# Side-chain replacements in a minibinder for a chagasin domain

A phenylalanine at the end of a strand, just before an acidic loop, marks this site on the proteinase inhibitor I42 chagasin domain-containing protein from Desulfovibrionaceae. Plausible as they may look, all structures and binding effects here are computed, not measured.

Target: MSSGCSSLNPFADSIAEYDMDGKHEISLGLMPGEQLAFEMRNPGSGGYQFDGVSFDPELVSLDKFKIIKADSGLMGDFGRWRFEFTTVGLGAAPVIINIKRPGDDTRDAYKVINMDITKDGPPFFKW

Starting minibinder: QTIIITYSDDYKELVDAILKMLKGYKKKNKGIGALLFPFYDDDDDDDDDDIPFFTFYIDENGNLVATLNANQLDGYDEPIIIIFKKQ

A model of the two together, with the target as the first chain:
């Protein structure tokens, strides 16, 4: 069965861009084969470091993680993080960007992306 | 490329550390983390840095699977998959 999912989403070659600044949690209705990019401020001003991405590999693929360098000369600017995903299965689960201060045992959820992936795509009121 | 490692004591400490890390990611998911290489060594520093990472998950047989996402470095067309099978 070659590429049934790509025929279901004729725009699967374009990447949907999301800016997570000012947002802790979002919810998206998606179809399999969608490419997504989430960009967010590096939380380094609070002493936090990246501590992994939690996701269900039956539903989504983490394709890329980029660190976007800060503009030179800007005080307090630690740059940005960019994560690229492809939806690969049906179901609902969160994707969580985790952060942690060095030496701290406590892991925090920095950004939460609730993905609901269906054959029909985003319904009018999926949740 | 798929590499199968049947492990015993030689890899047990590594696998146990990764499994502990996966259990620490909020028990709501099946638990996939990205392990970053510790440096941003890109001599073309005018561009964004693509970060190499491993994706970890537990397969249906209870094996730890690690995928190196080398295809995101543009130098590789095929991901490297390592399956740690418990002896």
């Amino acid at each position: 069965m070659s590429s049934g999912c790509s025929s279901l989403n004729p725009f699967a070659d374009s990447i949907a861009e999301y800016d997570m600044d000012g947002k802790h949690e979002i919810s998206l209705g998606l179809m399999p084969g969608e490419q997504l990019a989430f960009e967010m401020r590096n939380p380094g001003s609070g002493g936090y470091q990246f501590d992994g991405v939690s996701f269900d590999p039956e539903l989504v693929s983490l394709d890329k993680f980029k660190i976007i360098k800060a503009d030179s000369g800007l005080m307090g600017d630690f740059g940005r993080w960019r994560f690229e995903f492809t939806t690969v299965g049906l179901g609902a689960a969160p994707v969580i960007i985790n952060i942690k201060r060095p030496g701290d045992d406590t892991r925090d959820a920095y950004k939460v992306i609730n993905m609901d992936i269906t054959k029909d795509g985003p319904p009018f009121f999926k949740w | 490329q798929t590499i199968i490692i049947t492990y015993s004591d030689d890899y047990k400490e590594l696998v146990d550390a990764i499994l502990k890390m996966l259990k620490g990611y909020k028990k709501k998911n099946k638990g996939i983390g990205a392990l970053l290489f510790p440096f941003y060594d890109d001599d073309d520093d005018d561009d964004d840095d693509d970060i190499p990472f491993f994706t970890f998950y537990i397969d249906e047989n209870g094996n730890l699977v690690a995928t190196l996402n080398a295809n995101q470095l543009d130098g590789y067309d095929e991901p490297i998959i390592i399956i740690f099978k418990k002896q």

Each round alters the baseline, the best design so far. Replacements are always in the binder.

## Round 1: Ala34 to Arg, Tyr40 to Met, Ile51 to Pro

Problem. Ala34 grazes target Val53, and Tyr40 has no steady partner. Ile51 pairs backbones with target Phe65 and lies against it and Ile67. What do these replacements do?

Solution. The calculation strongly disfavors them and finds no reliable pose. Proline lacks a backbone NH and may disrupt the pairing, though it is not tested alone.

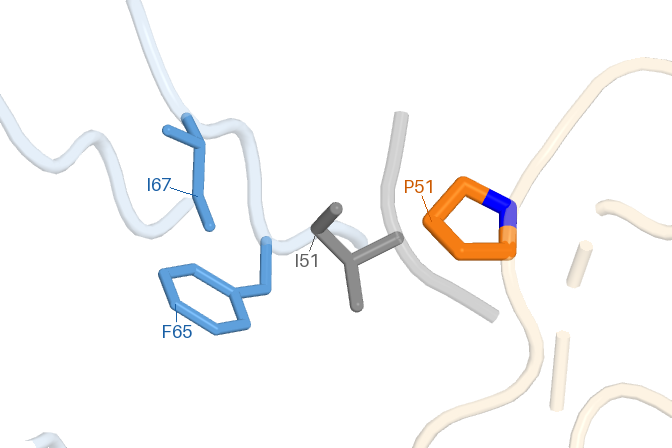
Ile51 to Pro overlaid near target Phe65 and Ile67, with the old side chain gray, the new orange and target residues blue. These views use one predicted model apiece and draw its polar contacts as dashes; only those that persist from model to model count as bonds in the text.

## Round 2: Ile32 to Val, Asp45 to Glu, Asp50 to Glu, Phe53 to Tyr

Problem. Ile32 touches target Phe55 and Pro57, Asp45 brushes Lys69, Asp50 meets Lys64 and Lys66, and Phe53 covers Leu62 through Lys64. How do close relatives fare?

Solution. Computed binding goes down. The pose is too uncertain to single out a cause.

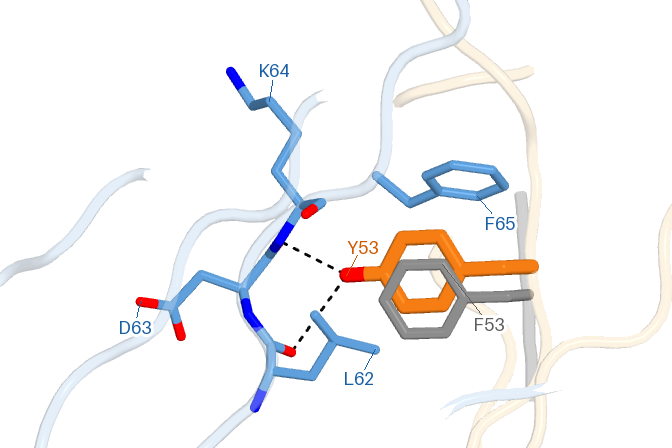
Phe53 to Tyr beside target Leu62 through Phe65.

## Round 3: Asp48 to Met

Problem. Loop residue Asp48 rests against target Lys66 and Ile68. Does its charge matter?

Solution. The score is essentially level, so Asp stays. Met only skims target Ile67, suggesting that the acid contributes little here.

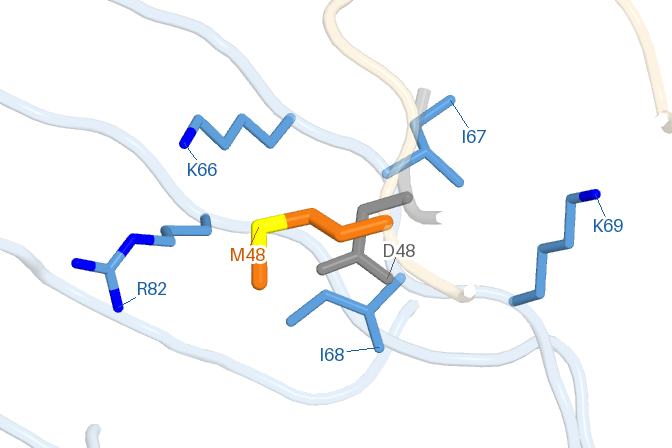
Asp48 to Met near target Lys66 through Lys69.

## Round 4: Lys26 to Arg, Ile32 to Leu, Asp48 to Lys

Problem. Helical Lys26 has no lasting contact, Ile32 meets target Phe55 and Pro57, and Asp48 meets Lys66 and Ile68. What follows?

Solution. This is a poorer predicted binder, with no dependable pose. Lys48 might repel the target's lysines, but its effect is not isolated.

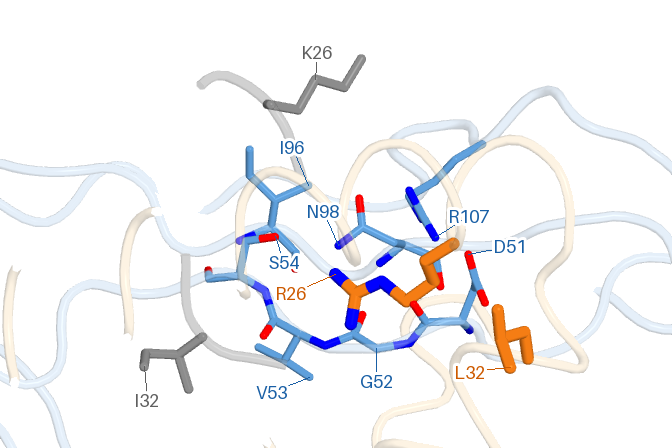
Ile32 to Leu and Lys26 to Arg overlaid, with target Asp51 through Ser54 and Arg107.

## Round 5: Leu36 to Ala

Problem. Leu36, on the binder's second strand, contacts target Phe50 and Phe65. What does trimming it do?

Solution. Computed binding goes up, making this the baseline. The binder shifts, and Ala36 forms a backbone hydrogen bond with target Val53. Binder Tyr25 leaves target Asn98 and Arg107 for Phe55 and the Asp56 backbone. The smaller side chain probably lets the strands approach and pair.

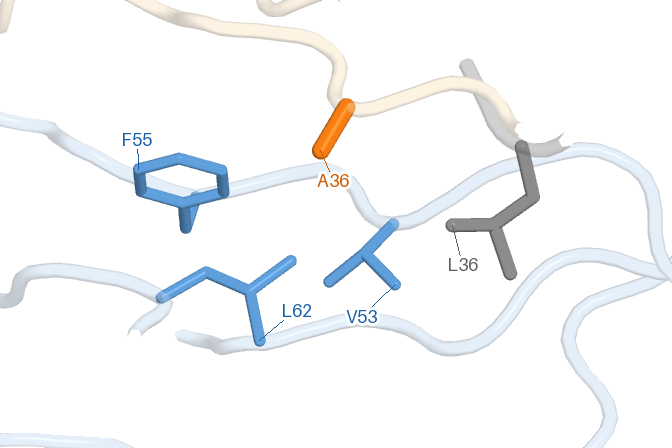
Leu36 to Ala overlaid near target Val53, Phe55 and Leu62.

## Round 6: Tyr40 to Trp

Problem. Loop residue Tyr40 now leans on target Ile67. How does a larger ring compare?

Solution. The calculation has no real preference, and Tyr remains. Trp holds no steady contact, so this one seems dispensable.

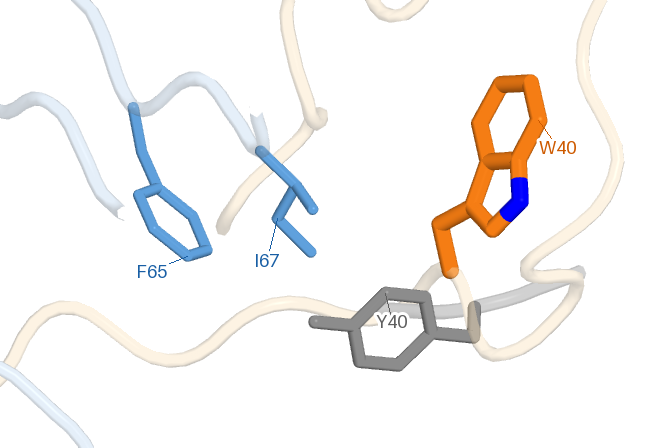
Tyr40 to Trp near target Phe65 and Ile67.

## Round 7: Ile32 to Lys

Problem. Ile32 now only grazes the target from Phe55 to Glu58. What does a positive charge do?

Solution. Lys is superior by the score and is carried forward. It lies along target Pro57 and forms a salt bridge with Glu58, likely suiting this acidic loop better than a hydrocarbon does.

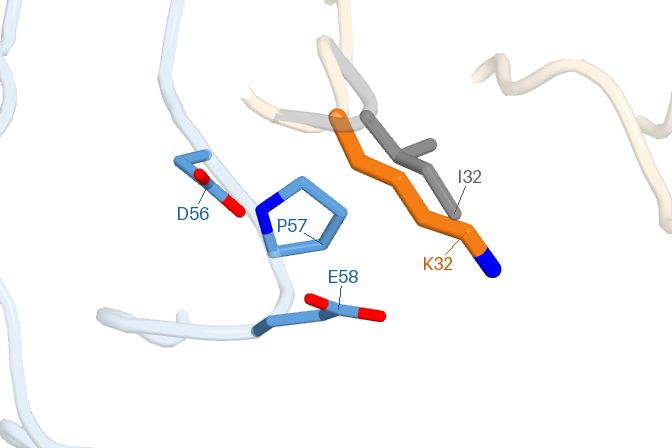
Ile32 to Lys beside target Asp56, Pro57 and Glu58.

## Round 8: Leu35 to Ser, Ala36 to Phe, Asp50 to Gln, Ile51 to Tyr

Problem. Leu35 covers target Gly52, and Asp50 skims Lys64 through Lys66. Ala36 and Ile51 pair backbones with target Val53 and Phe65, respectively. How does this set fare?

Solution. It is expected to hurt badly, and no trustworthy pose emerges. Renewed bulk at 36 is a suspect given round 5, but any of the replacements could contribute.

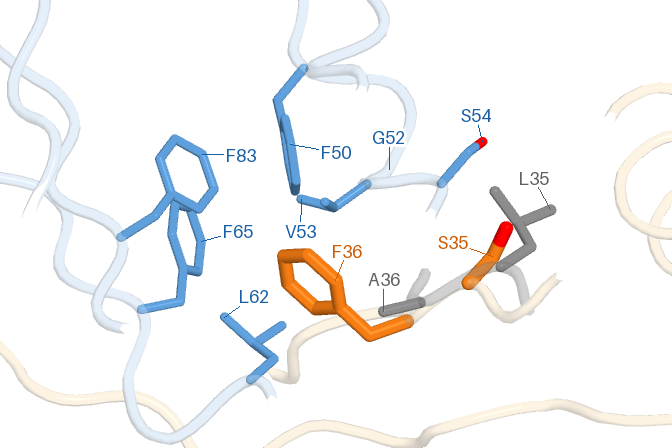
Ala36 to Phe and Leu35 to Ser near target Phe50, Gly52, Val53 and Phe65.

## Round 9: Met21 to Val, Leu35 to Phe, Asp49 to Gly

Problem. Met21 touches target Arg107, Leu35 covers Gly52, and Asp49 pairs backbones with Ile67. Which way does the prediction move?

Solution. The calculation favors the set, which becomes the baseline. Phe35 spreads across target Asp51, Gly52 and Val53, Val21 largely withdraws, and Gly49 keeps the pairing. The target's glycine plausibly leaves room for a flat ring, though credit cannot be assigned.

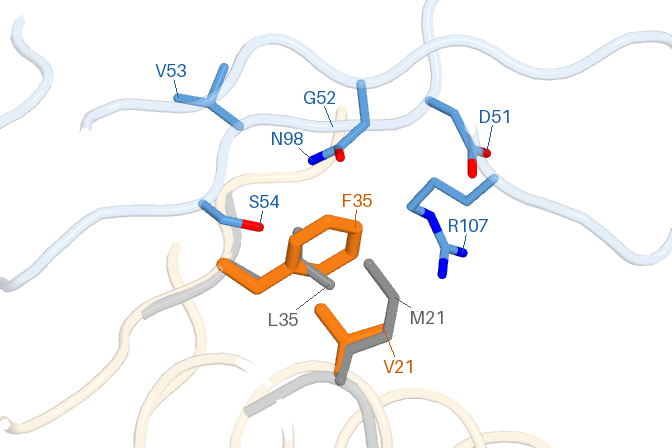
Leu35 to Phe and Met21 to Val near target Asp51 through Ser54 and Arg107.

## Round 10: Ala34 to Met, Phe35 to Met, Gly49 to Ala, Ile51 to Met

Problem. Ala34, Gly49 and Ile51 pair backbones with target Phe55, Ile67 and Phe65, respectively, while Phe35 spans Asp51 through Val53. What changes?

Solution. Computed binding falls sharply. Met34 and Met51 keep their contacts, but Ala49 loses its hydrogen bond, and Met35 trades target Asp51 and Val53 for Arg107. Either loss may matter.

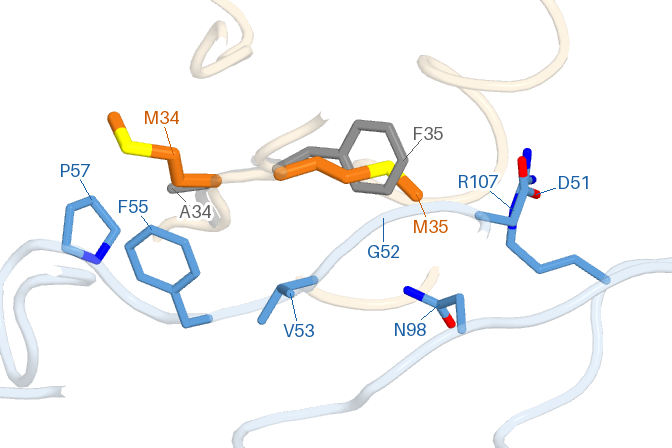
Phe35 to Met and Ala34 to Met near target Gly52, Phe55 and Pro57.

## Round 11: Ile51 to Val

Problem. Ile51 sits against target Phe65 and Ile67. Does its extra carbon matter?

Solution. Predicted binding is about unchanged, and Ile stays. Val retains the packing and backbone bond, which apparently suffices.

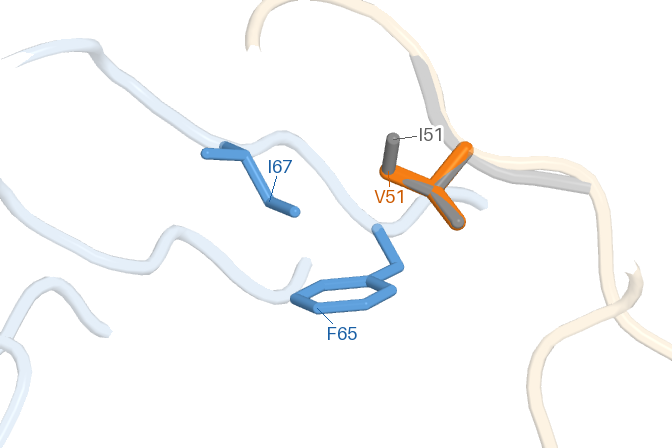
Ile51 to Val against target Phe65 and Ile67.

## Round 12: Ala17 to Glu

Problem. Helical Ala17 has no steady partner. What does an acid do here?

Solution. The score hardly moves, so Ala remains. Glu forms a salt bridge with target Arg107, but the cost of shedding water may cancel the benefit.

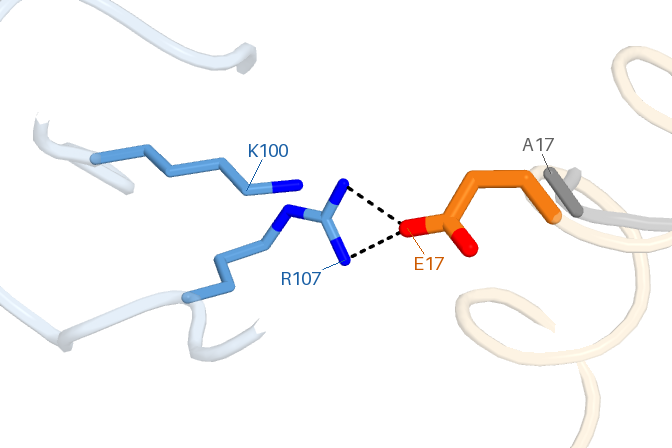
Ala17 to Glu near target Lys100 and Arg107.

## Round 13: Gly49 to Asp

Problem. Gly49 bonds to the backbone of target Ile67. What does restoring Asp do?

Solution. It is neither favored nor disfavored, and Gly stays. Asp keeps that bond and touches target Lys66. This suggests round 9 owes its gain to position 21, position 35 or both.

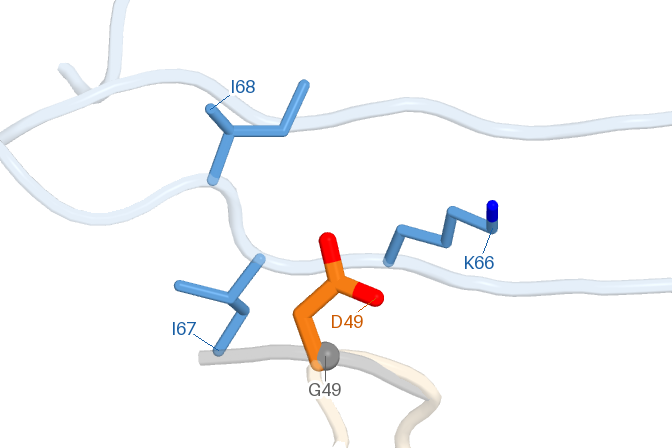
Gly49 to Asp beside target Lys66, Ile67 and Ile68.

## Round 14: Ala34 to Ser

Problem. Ala34 pairs backbones with target Phe55 and nestles against it and Pro57. What does a hydroxyl change?

Solution. Ser is inferior by the score. Its contacts are the same and offer no explanation, though a hydroxyl may be poorly satisfied between nonpolar rings.

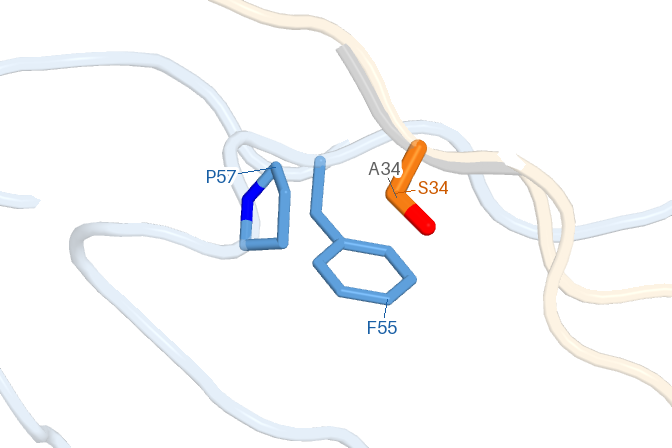
Ala34 to Ser against target Phe55 and Pro57.

## Round 15: Tyr25 to Asp, Asn29 to Val, Gly33 to Phe, Phe53 to Val

Problem. Tyr25 lies among target Ser54, Phe55, Asp56, Pro94 and Ile96, hydrogen-bonding to the Asp56 and Pro94 backbones. Asn29 touches target Pro94, Gly33 grazes Phe55 and Pro57, and Phe53 spans Leu62 through Phe65. What results?

Solution. The variant is a much poorer predicted binder. Asp25 bonds to target Ser54 and Arg107 but abandons the tyrosine's packing. Val53 keeps only target Phe65, and binder Lys32 loses its salt bridge. Lost aromatic coverage is a likely contributor.

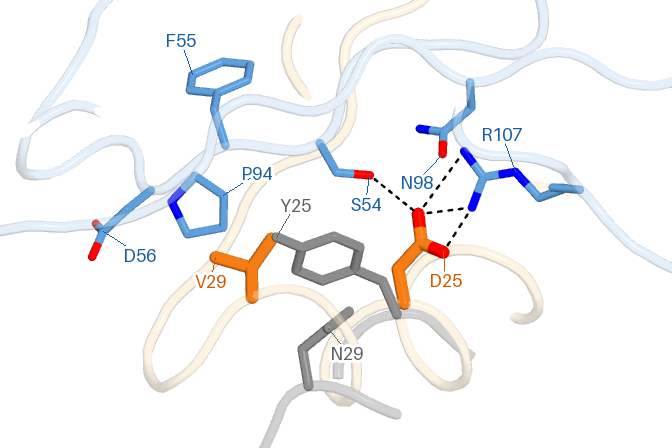
Tyr25 to Asp and Asn29 to Val overlaid near target Ser54, Phe55, Pro94 and Arg107.

## Round 16: Ser8 to Lys, Gly49 to Tyr, Ile51 to Met, Ile80 to Leu

Problem. Ser8 and Ile80 lack steady contacts, while Gly49 and Ile51 pair with target Ile67 and Phe65. What is the combined effect?

Solution. It is expected to help, and all four enter the baseline. Tyr49 keeps the pairing and adds packing on target Ile67 and Lys69, while Met51 preserves the isoleucine's contacts. Binder Asp48 bonds to the target's Lys69 backbone, and Asp50 gains a salt bridge with Lys66. The new ring may contribute, but is not isolated.

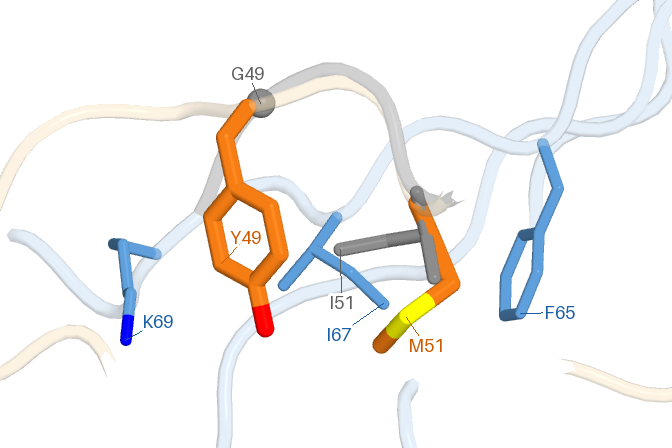
Gly49 to Tyr and Ile51 to Met beside target Phe65, Ile67 and Lys69.

## Round 17: Val21 to Leu, Tyr25 to Phe, Gly33 to His, Phe53 to Tyr

Problem. Val21 skims target Ser54 and Arg107, and Gly33 skims Phe55 and Pro57. Tyr25 bridges the target's Asp56 and Pro94 backbones, and Phe53 covers Leu62, Lys64 and Phe65. How do these replacements compare?

Solution. Computed binding drops steeply. Leu21 reaches target Arg107 and Tyr53 bonds to the Leu62 backbone, but Phe25 retains only Ser54. The missing hydroxyl probably matters, although this round and round 15 both also enlarge Gly33.

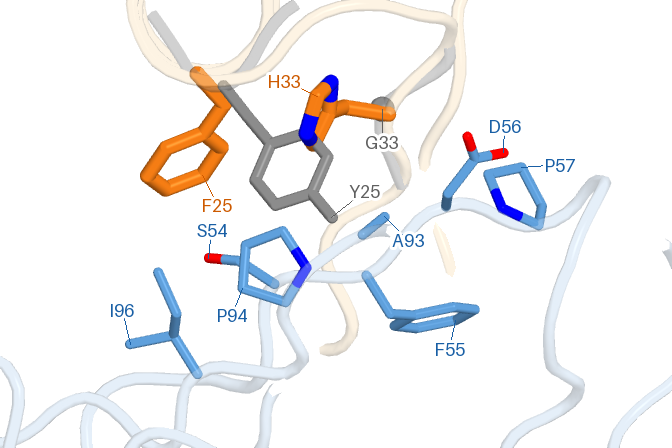
Tyr25 to Phe and Gly33 to His near target Ser54 through Pro57, Pro94 and Ile96.

## What the target wants

The best design comes from round 16, a far better predicted binder than the start, with a confidently modelled interface.

Final minibinder: QTIIITYKDDYKELVDAILKVLKGYKKKNKGKGAFAFPFYDDDDDDDDYDMPFFTFYIDENGNLVATLNANQLDGYDEPLIIIFKKQ

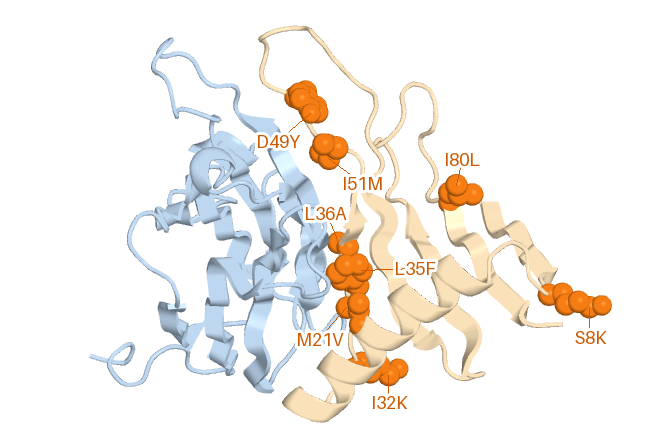
The final complex, target pale blue and binder pale orange, with side chains that differ from the start as orange spheres.

The predictions favor backbone pairing along two target stretches. Binder positions 34 and 36 pair with target Phe55 and Val53, and Ala does best at both among the residues tried. Binder positions 49 and 51 pair with target Ile67 and Phe65. Position 49 accepts Gly, Asp or Tyr, and 51 accepts nonpolar Ile, Val or Met.

Around this framework, the calculations favor Lys32 facing target Glu58. With less certain individual credit, they support Tyr25 between target Phe55 and Pro94, Phe35 over Gly52, and Phe53 against Leu62 and Phe65.

They argue against bulk at 36 and Ser at 34. On evidence from combined replacements only, they also discourage Pro at 51, large residues at 33 and removing the hydroxyl of Tyr25. An added salt bridge to target Arg107 brings no predicted gain.